Student: The target is replication factor A protein 3 from Cantharellales, possibly just one domain of it. Where does the antibody Fv sit?

Target: MEHRTPRVNSARMTSYLGQTVRLTVKVIKLQGSTALVETSDGGQVEVKLVPDANVTDTYVEFIGQVTDAQSLNMLIVTNLGSDVDLKLVDGVVEMMHAHPTIFM

Starting Fv: VH: QVQLQESGPGLVKPSQTLSLTCSFSGFSLSTSGVAVGWIRQPSGKGLEWLAHIQSLDDKYYNPSLKSRLTISKDTSKNQVSLKITSVTAADTAVYFCARGPGAFLYFDSWGQGTLVTVSS VL: DIQMTQSTSSLSASVGDRVTITCRASQSIENVLNWYQQKPGKAVKLLIYWASSLQSGVPSRFSGSGSGTDYTLTISSLQQEDFATYFCQQDLTDEITFGQGTKLEIK

Computed backbone of the complex, before any changes:
Amino acid sequence: MEHRTPRVNSARMTSYLGQTVRLTVKVIKLQGSTALVETSDGGQVEVKLVPDANVTDTYVEFIGQVTDAQSLNMLIVTNLGSDVDLKLVDGVVEMMHAHPTIFM
Amino acid sequence: QVQLQESGPGLVKPSQTLSLTCSFSGFSLSTSGVAVGWIRQPSGKGLEWLAHIQSLDDKYYNPSLKSRLTISKDTSKNQVSLKITSVTAADTAVYFCARGPGAFLYFDSWGQGTLVTVSS
Amino acid sequence: DIQMTQSTSSLSASVGDRVTITCRASQSIENVLNWYQQKPGKAVKLLIYWASSLQSGVPSRFSGSGSGTDYTLTISSLQQEDFATYFCQQDLTDEITFGQGTKLEIK
């Protein structure tokens, strides 16, 4: 039975230093192998992309390893389209952390 | 601790090429995402970004000056160099180098600057 | 290119004052906006990055806010060491631009 990868927002990043998480974001800027993104609680995170990462949509989900409070090393990206409500996403993140025996 | 220091010629004659070197310690340009940039400030005036270079040798130039600028790095010596061709009195300024710790440039560490005067 | 305008070039204030310095971008910059402090004879110091993130070692009386085209730096209770020139800077595009600076002087 595999462990679930926790969903996080900016406020929870430091709780998962060195661990793999899911982060749903708005892509602000792509530059070289790096993305600047806005998280569900309005924070900014820098994501180090893998070569040939397919970041095409305004909203994406990264699975990656937390390297500090504002940094993530990408493992997987999933494109989510142009119409995502980050405030609703943040409500889901906080719900999951409030009920860890069910969701985590 | 991160430290950067500029060195340059002090005085350059018009039409010559200005060469600047940034020597740094406490970090490496081999680290992905890290950048070193050059910013200048004429006496009593504001800051003007000139160029920056990233760990993967990506180079970015101020478009208004691009034809006159060349930025390069020597990662093994922890140095970044800037050349400005065909200088005029308008190139008289204090020249700073600075580190950007990520690909998106906020410059979190600056050198003290070196004055370059263009005069005949 | 994106022009950064600091409409006030010089501002006089007293120790203890709340001071607000403004910066306007010619187009939306998505909070990719940084603030710097410059004093004569000292290295330029980063205060705020990404509009509102406080740089390590910067006193908490400094804060940044804003969105879109309009951004502010606030000093909640001005100290003697805060008299300096303040610059905003954007990096949303490949062309980095600075505001022209706001000099904060003793009243």

Tutor: On a patch of strands and adjoining loops, where the target's hydrophobic Ile28 and Leu36 lie among polar and charged residues such as Lys26, Lys29, Gln31, Gln44, Glu46 and Gln70. All structures and binding outcomes here are computed, and none comes from an assay. Numbering runs sequentially along each chain, not by an antibody scheme, and "heavy" and "light" mark the binder's residues.

Student: What does heavy F104Q do?

Tutor: Predicted affinity is lower than for the start. In CDR-H3, heavy Phe104 rests against the target's Lys29, Gln31, Thr34, Ala35, Leu36 and Glu46. With glutamine, no reliable pose emerges. A flexible polar side chain is probably a poor substitute for that broad ring.

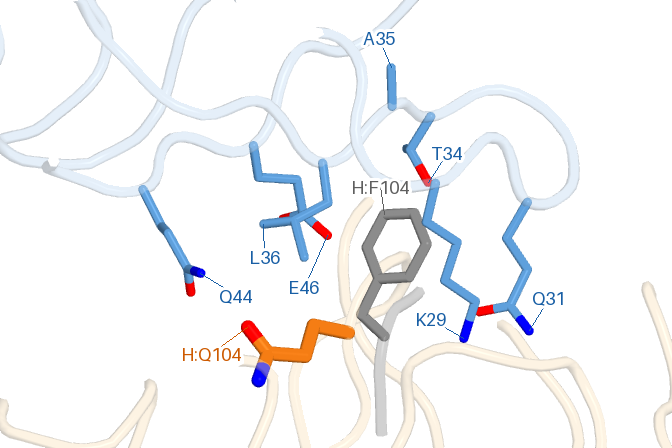
Heavy F104Q, with the old side chain gray, the new one orange, and target residues including Gln31, Leu36 and Glu46 blue. Here and below, any dashes link polar atoms that lie close in one sampled model; only those that persist from model to model count as bonds in the text.

Student: And light W50S, in CDR-L2?

Tutor: Predicted affinity is about the same, so the start remains the incumbent. Tryptophan lies against target Leu36 and Gln44. Serine gives up Leu36 but stays against Gln44 and hydrogen-bonds to it, while heavy Tyr106 gains a hydrogen bond to target Gln70. These polar gains may offset the lost packing.

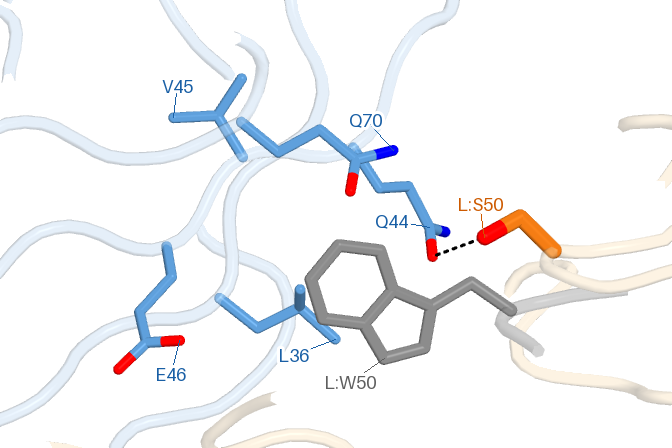
Light W50S, with target Leu36, Gln44 and Gln70.

Student: What about light N31K?

Tutor: It gives higher predicted affinity and becomes the incumbent. The CDR-L1 asparagine has no stable contact with the target, whereas lysine reaches Gln44 and packs against it. That longer reach apparently outweighs two losses: heavy Tyr60 leaves target Gln31, and light Thr93 loses its backbone hydrogen bond to target Lys29.

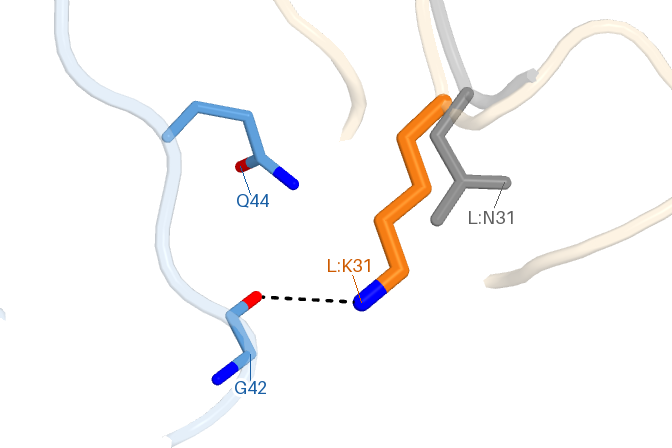
Light N31K, with target Gly42 and Gln44.

Student: How does heavy F104E fare on that background?

Tutor: Predicted affinity is far lower. The ring's broad packing gives way to a complex that cannot be placed with confidence. A carboxylate would be costly to bury beside target Leu36 and might be repelled by Glu46, though that is only inference.

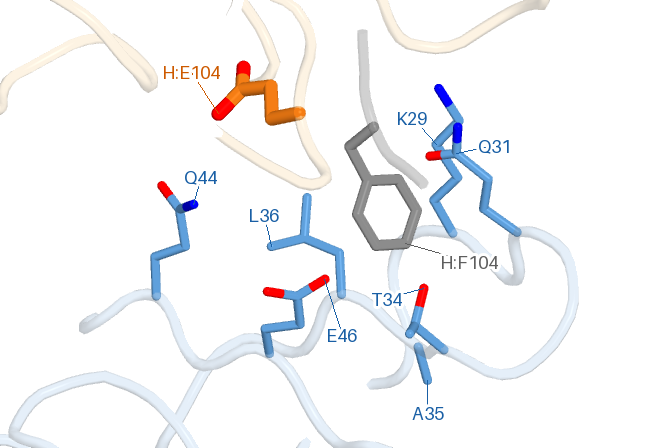
Heavy F104E, with target Lys29, Leu36 and Glu46.

Student: The next step is light L92F, in CDR-L3.

Tutor: Predicted affinity is essentially unchanged, and leucine stays. It only grazes target Ile28 and Lys29, while phenylalanine packs against Ile28 and makes a backbone hydrogen bond to Lys29. The contacts don't explain why this brings no gain.

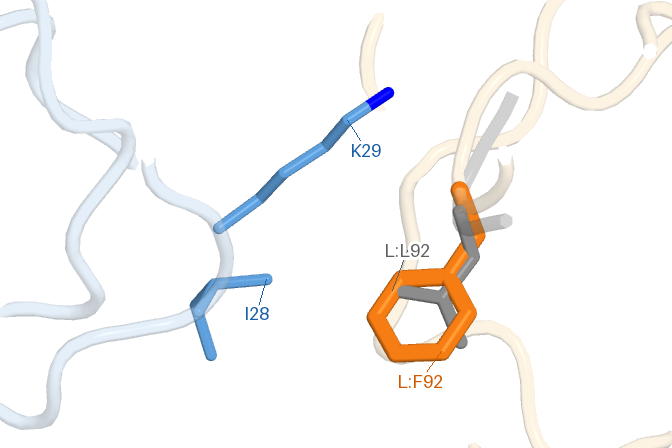
Light L92F, with target Ile28 and Lys29.

Student: What happens with heavy F104G?

Tutor: Predicted affinity is higher, and the change joins light N31K in the incumbent. The ring's packing disappears, and heavy Ala103 loses its contact with target Thr34, but glycine makes a backbone hydrogen bond to target Gln31. Having no side chain may let the loop bring its backbone to the target in a way that phenylalanine, glutamine and glutamate cannot.

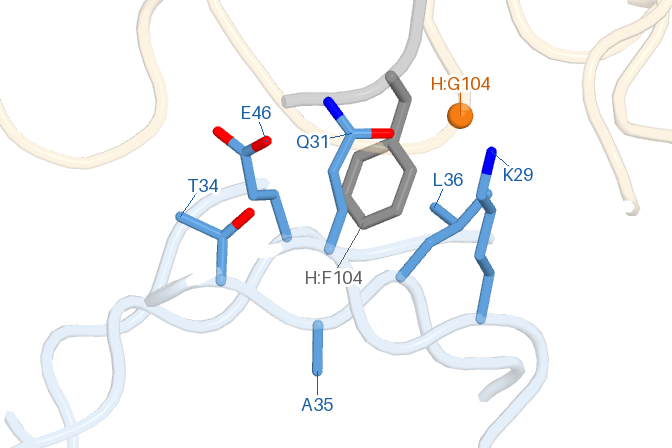
Heavy F104G, with target Gln31, Thr34 and Leu36.

Student: And next door, heavy A103R?

Tutor: That step leaves predicted affinity far lower. Alanine fits against target Gln31 and Leu36, with a backbone hydrogen bond to Glu46. Arginine keeps the bond and forms a salt bridge with target Asp68, but loses the packing. It is probably too large for alanine's place, and the new charge pair doesn't compensate.

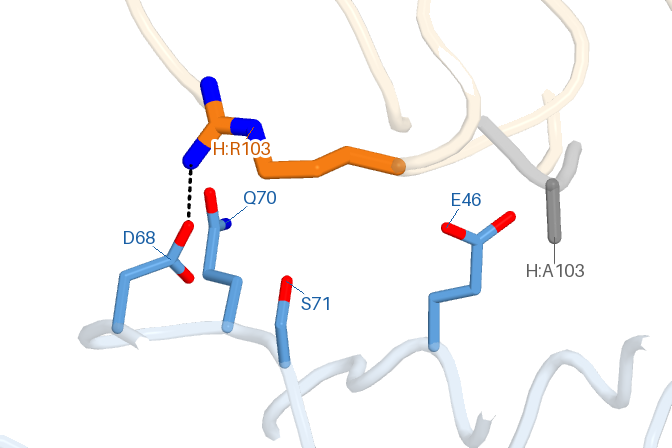
Heavy A103R, with the old binder laid onto the new pose, near target Glu46 and Asp68.

Student: What does light K31A do?

Tutor: Predicted affinity is lower, so lysine stays. Alanine only brushes target Gln44, where lysine packs against it. Together with the original asparagine, this suggests that the position needs length to reach the target.

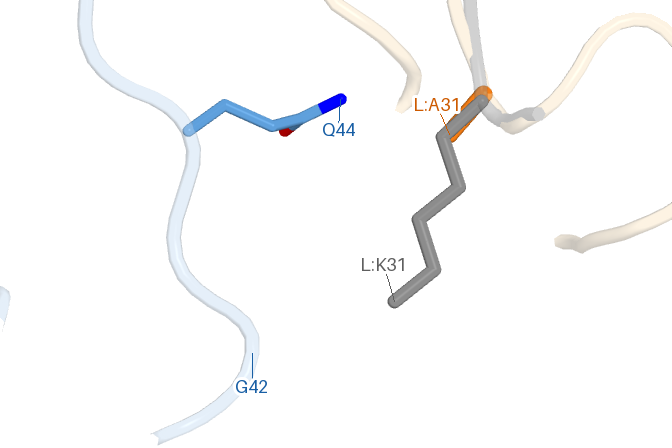
Light K31A, with target Gly42 and Gln44.

Student: How about its neighbour, light E30M?

Tutor: Predicted affinity comes out much lower. Glutamate forms a salt bridge with target Lys26 and lies against Ile28, although it is also near the like charge of target Glu38. The methionine variant has no dependable pose. The salt bridge seems to be worth more than any relief from that repulsion.

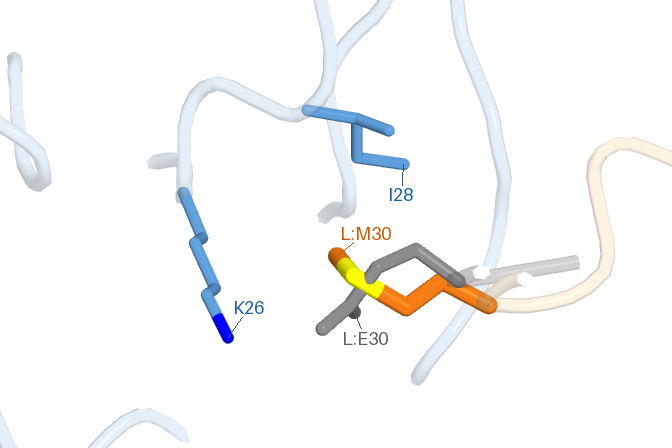
Light E30M, with target Lys26 and Ile28.

Student: Back in CDR-H3, what about heavy L105D?

Tutor: It lowers predicted affinity. Leucine hardly meets target Gln31, while aspartate hydrogen-bonds to it and forms a salt bridge with target Lys29. However, light Asp91 loses its own bridge to that lysine. The change appears to swap one partner for another while adding a charge that must shed water.

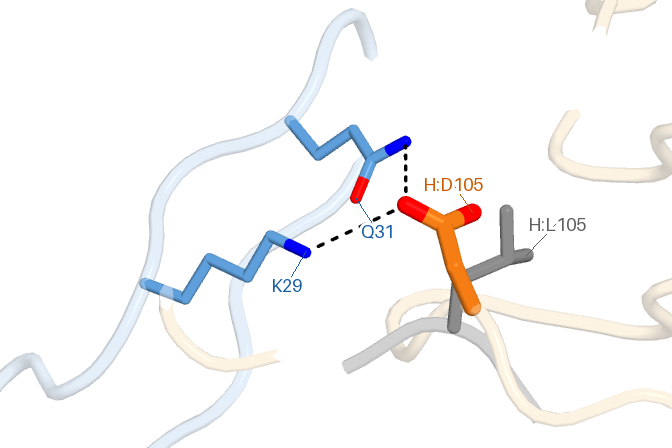
Heavy L105D, with target Lys29 and Gln31.

Student: And heavy A103N?

Tutor: Predicted affinity is lower than the incumbent's. Asparagine hydrogen-bonds to target Ser33 and Thr34 and makes a backbone bond to Gln31. It gives up alanine's packing against Gln31 and Leu36, along with the backbone bond to Glu46. As with arginine, new polar contacts seem not to replace the close fit of a methyl group.

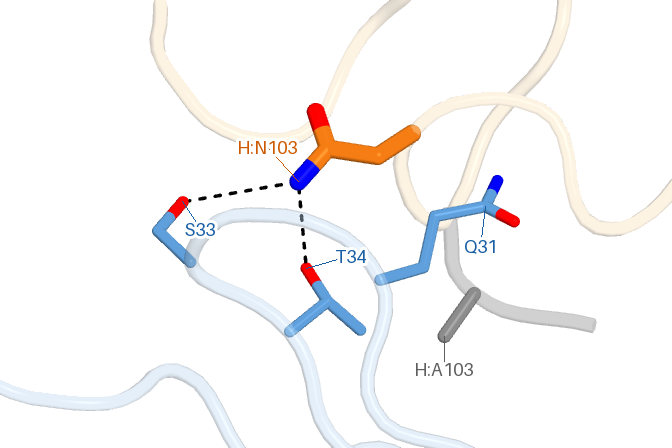
Heavy A103N, with the old binder laid onto the new pose, near target Gln31, Ser33 and Thr34.

Student: What comes of light W50N?

Tutor: Far lower predicted affinity. In the incumbent, tryptophan spreads across target Leu36, Gln44, Glu46 and Gln70, and with asparagine the pose is uncertain. Serine is tolerated in the starting design, so lost size cannot be the whole explanation. Perhaps asparagine cannot reproduce serine's hydrogen bond, or the tryptophan matters more once heavy Phe104 is gone.

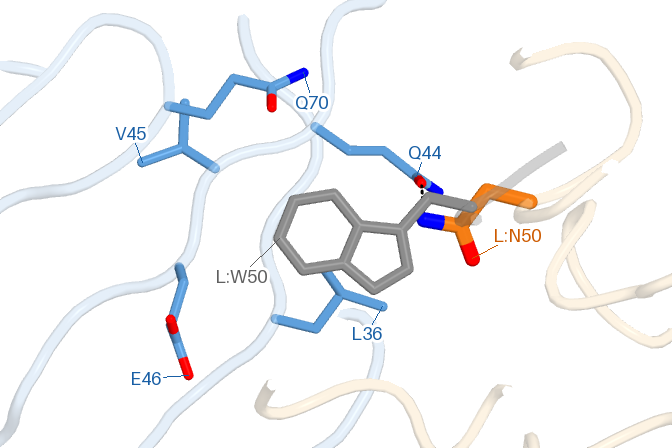
Light W50N, with target Leu36, Gln44, Glu46 and Gln70.

Student: How does heavy G104L compare?

Tutor: Its predicted affinity is much lower. Glycine's backbone bond to target Gln31 goes, and leucine finds no lasting contact. Heavy Ala103 regains target Thr34 and light Glu30 is no longer close to target Glu38, but light Ser53 loses its hydrogen bond to target Gln70. Leucine seems to offer neither glycine's freedom nor phenylalanine's flat packing surface.

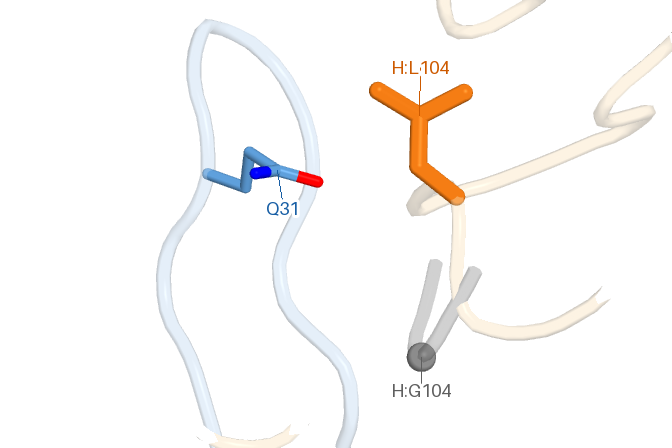
Heavy G104L, with the old binder laid onto the new pose, near target Gln31.

Student: What about light D91I, in CDR-L3?

Tutor: Here predicted affinity is lower. Aspartate holds target Lys29 through both a backbone hydrogen bond and a salt bridge, and isoleucine keeps only the former. Heavy Tyr60 gains a hydrogen bond to the backbone of target Gly32, and heavy Ala103 packs against target Thr34, but these apparently don't repay the lost charge pair.

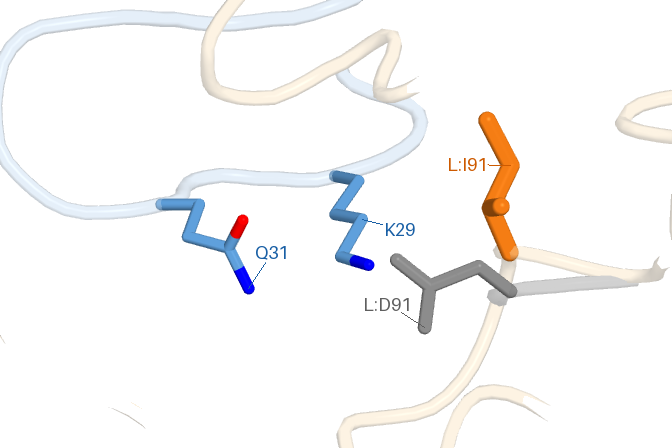
Light D91I, with target Lys29 and Gln31.

Student: And heavy G33N, in CDR-H1?

Tutor: The result is lower predicted affinity. Glycine skims target Gln31, Ser33 and Thr34, whereas asparagine rests against Lys48. Heavy Gln54 also gains a hydrogen bond to target Gln31, and heavy Ala103 packs against target Thr34 and Ala35. These gains don't explain the outcome, though the loop may need a backbone shape that favors glycine.

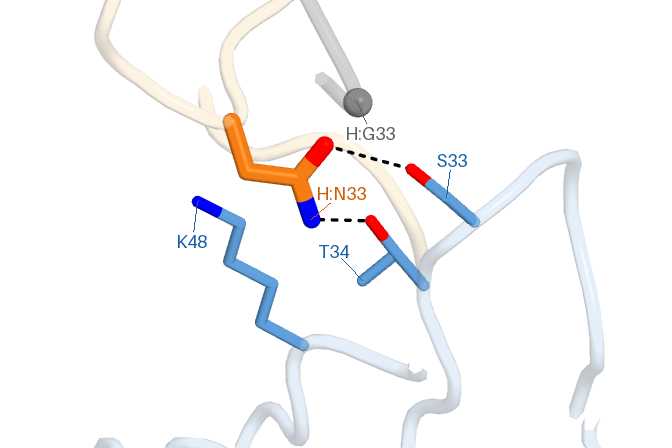
Heavy G33N, with target Ser33, Thr34 and Lys48.

Student: What does light D91L give?

Tutor: Predicted affinity is far lower. Leucine lies against target Lys29 with neither the salt bridge nor the backbone hydrogen bond, and separating light Glu30 from target Glu38 doesn't rescue it. Losing both links may explain why the drop is larger than with isoleucine.

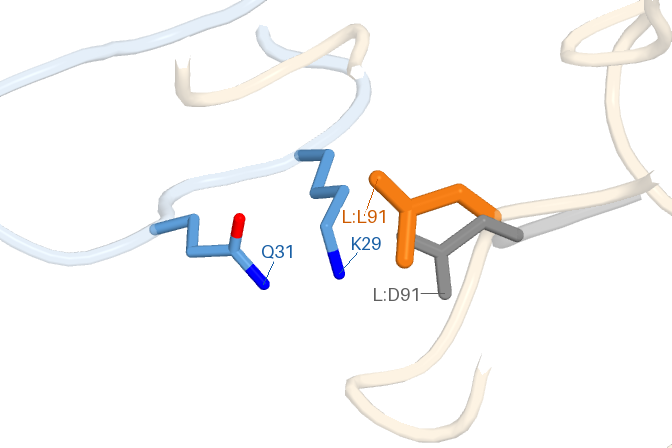
Light D91L, with target Lys29 and Gln31.

Student: And light S53N, in CDR-L2?

Tutor: Predicted affinity is higher, making this the new incumbent. Serine hydrogen-bonds to target Gln70, while asparagine bonds to both Gln70 and Gln44. Its longer amide, both donor and acceptor, plausibly suits the paired glutamines. Elsewhere, heavy Gln54 gains a hydrogen bond to target Gln31, and light Trp50 leaves target Gln70. Heavy Ala103 moves its backbone bond from target Glu46 to Thr34 and packs there too, so the benefit may not be purely local.

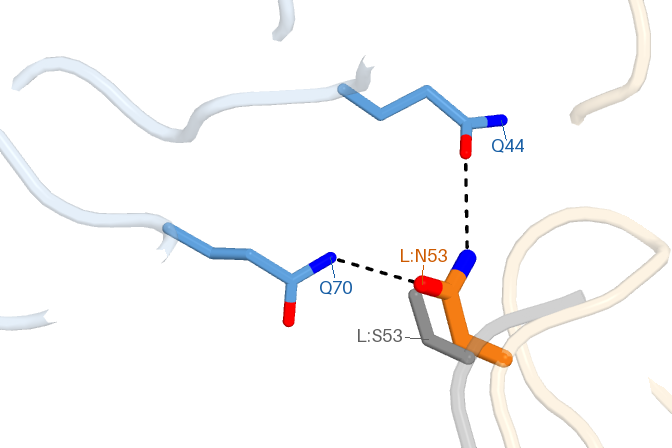
Light S53N, with target Gln44 and Gln70.

Student: Which design is best overall?

Tutor: The one carrying heavy F104G + light N31K + light S53N. Its predicted affinity is far higher than the start's, and its interface is modelled with confidence.

Final Fv: VH: QVQLQESGPGLVKPSQTLSLTCSFSGFSLSTSGVAVGWIRQPSGKGLEWLAHIQSLDDKYYNPSLKSRLTISKDTSKNQVSLKITSVTAADTAVYFCARGPGAGLYFDSWGQGTLVTVSS VL: DIQMTQSTSSLSASVGDRVTITCRASQSIEKVLNWYQQKPGKAVKLLIYWASNLQSGVPSRFSGSGSGTDYTLTISSLQQEDFATYFCQQDLTDEITFGQGTKLEIK

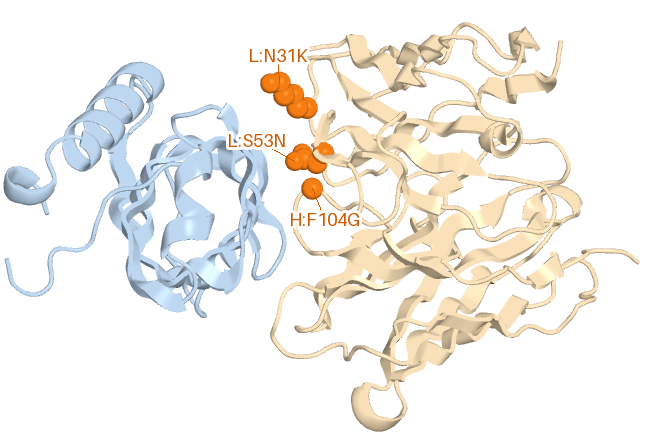
The whole final complex, with the target pale blue, the binder pale orange, and side chains that differ from the start as orange spheres.

Student: So what does this target want from a binder?

Tutor: The predictions favor acidic partners for its lysines: light Glu30 for target Lys26, and light Asp91 for target Lys29, which also takes a backbone hydrogen bond from light Thr93. Nearby, they favor light Trp50 over target Leu36 and Gln44, and an amide at light 53 spanning target Gln44 and Gln70. Lysine is the best residue tried at light 31, although it is not among the final design's modelled contacts.

In CDR-H3 they favor small residues, with heavy Ala103 against target Thr34 and Ala35, and glycine at heavy 104. Heavy His52, Gln54 and Tyr60 gather around target Gln31, while light Val32 meets target Leu36 and light Tyr49 meets target Gln70, but no step tests those positions.

The predictions disfavor hydrophobic replacements for the two acids, larger residues at heavy 103, asparagine at heavy 33 or light 50, and an acid at heavy 105 competing for target Lys29. At heavy 104, they count against glutamine, glutamate and leucine. An added contact does not by itself raise predicted affinity, so each has to be weighed against what it displaces.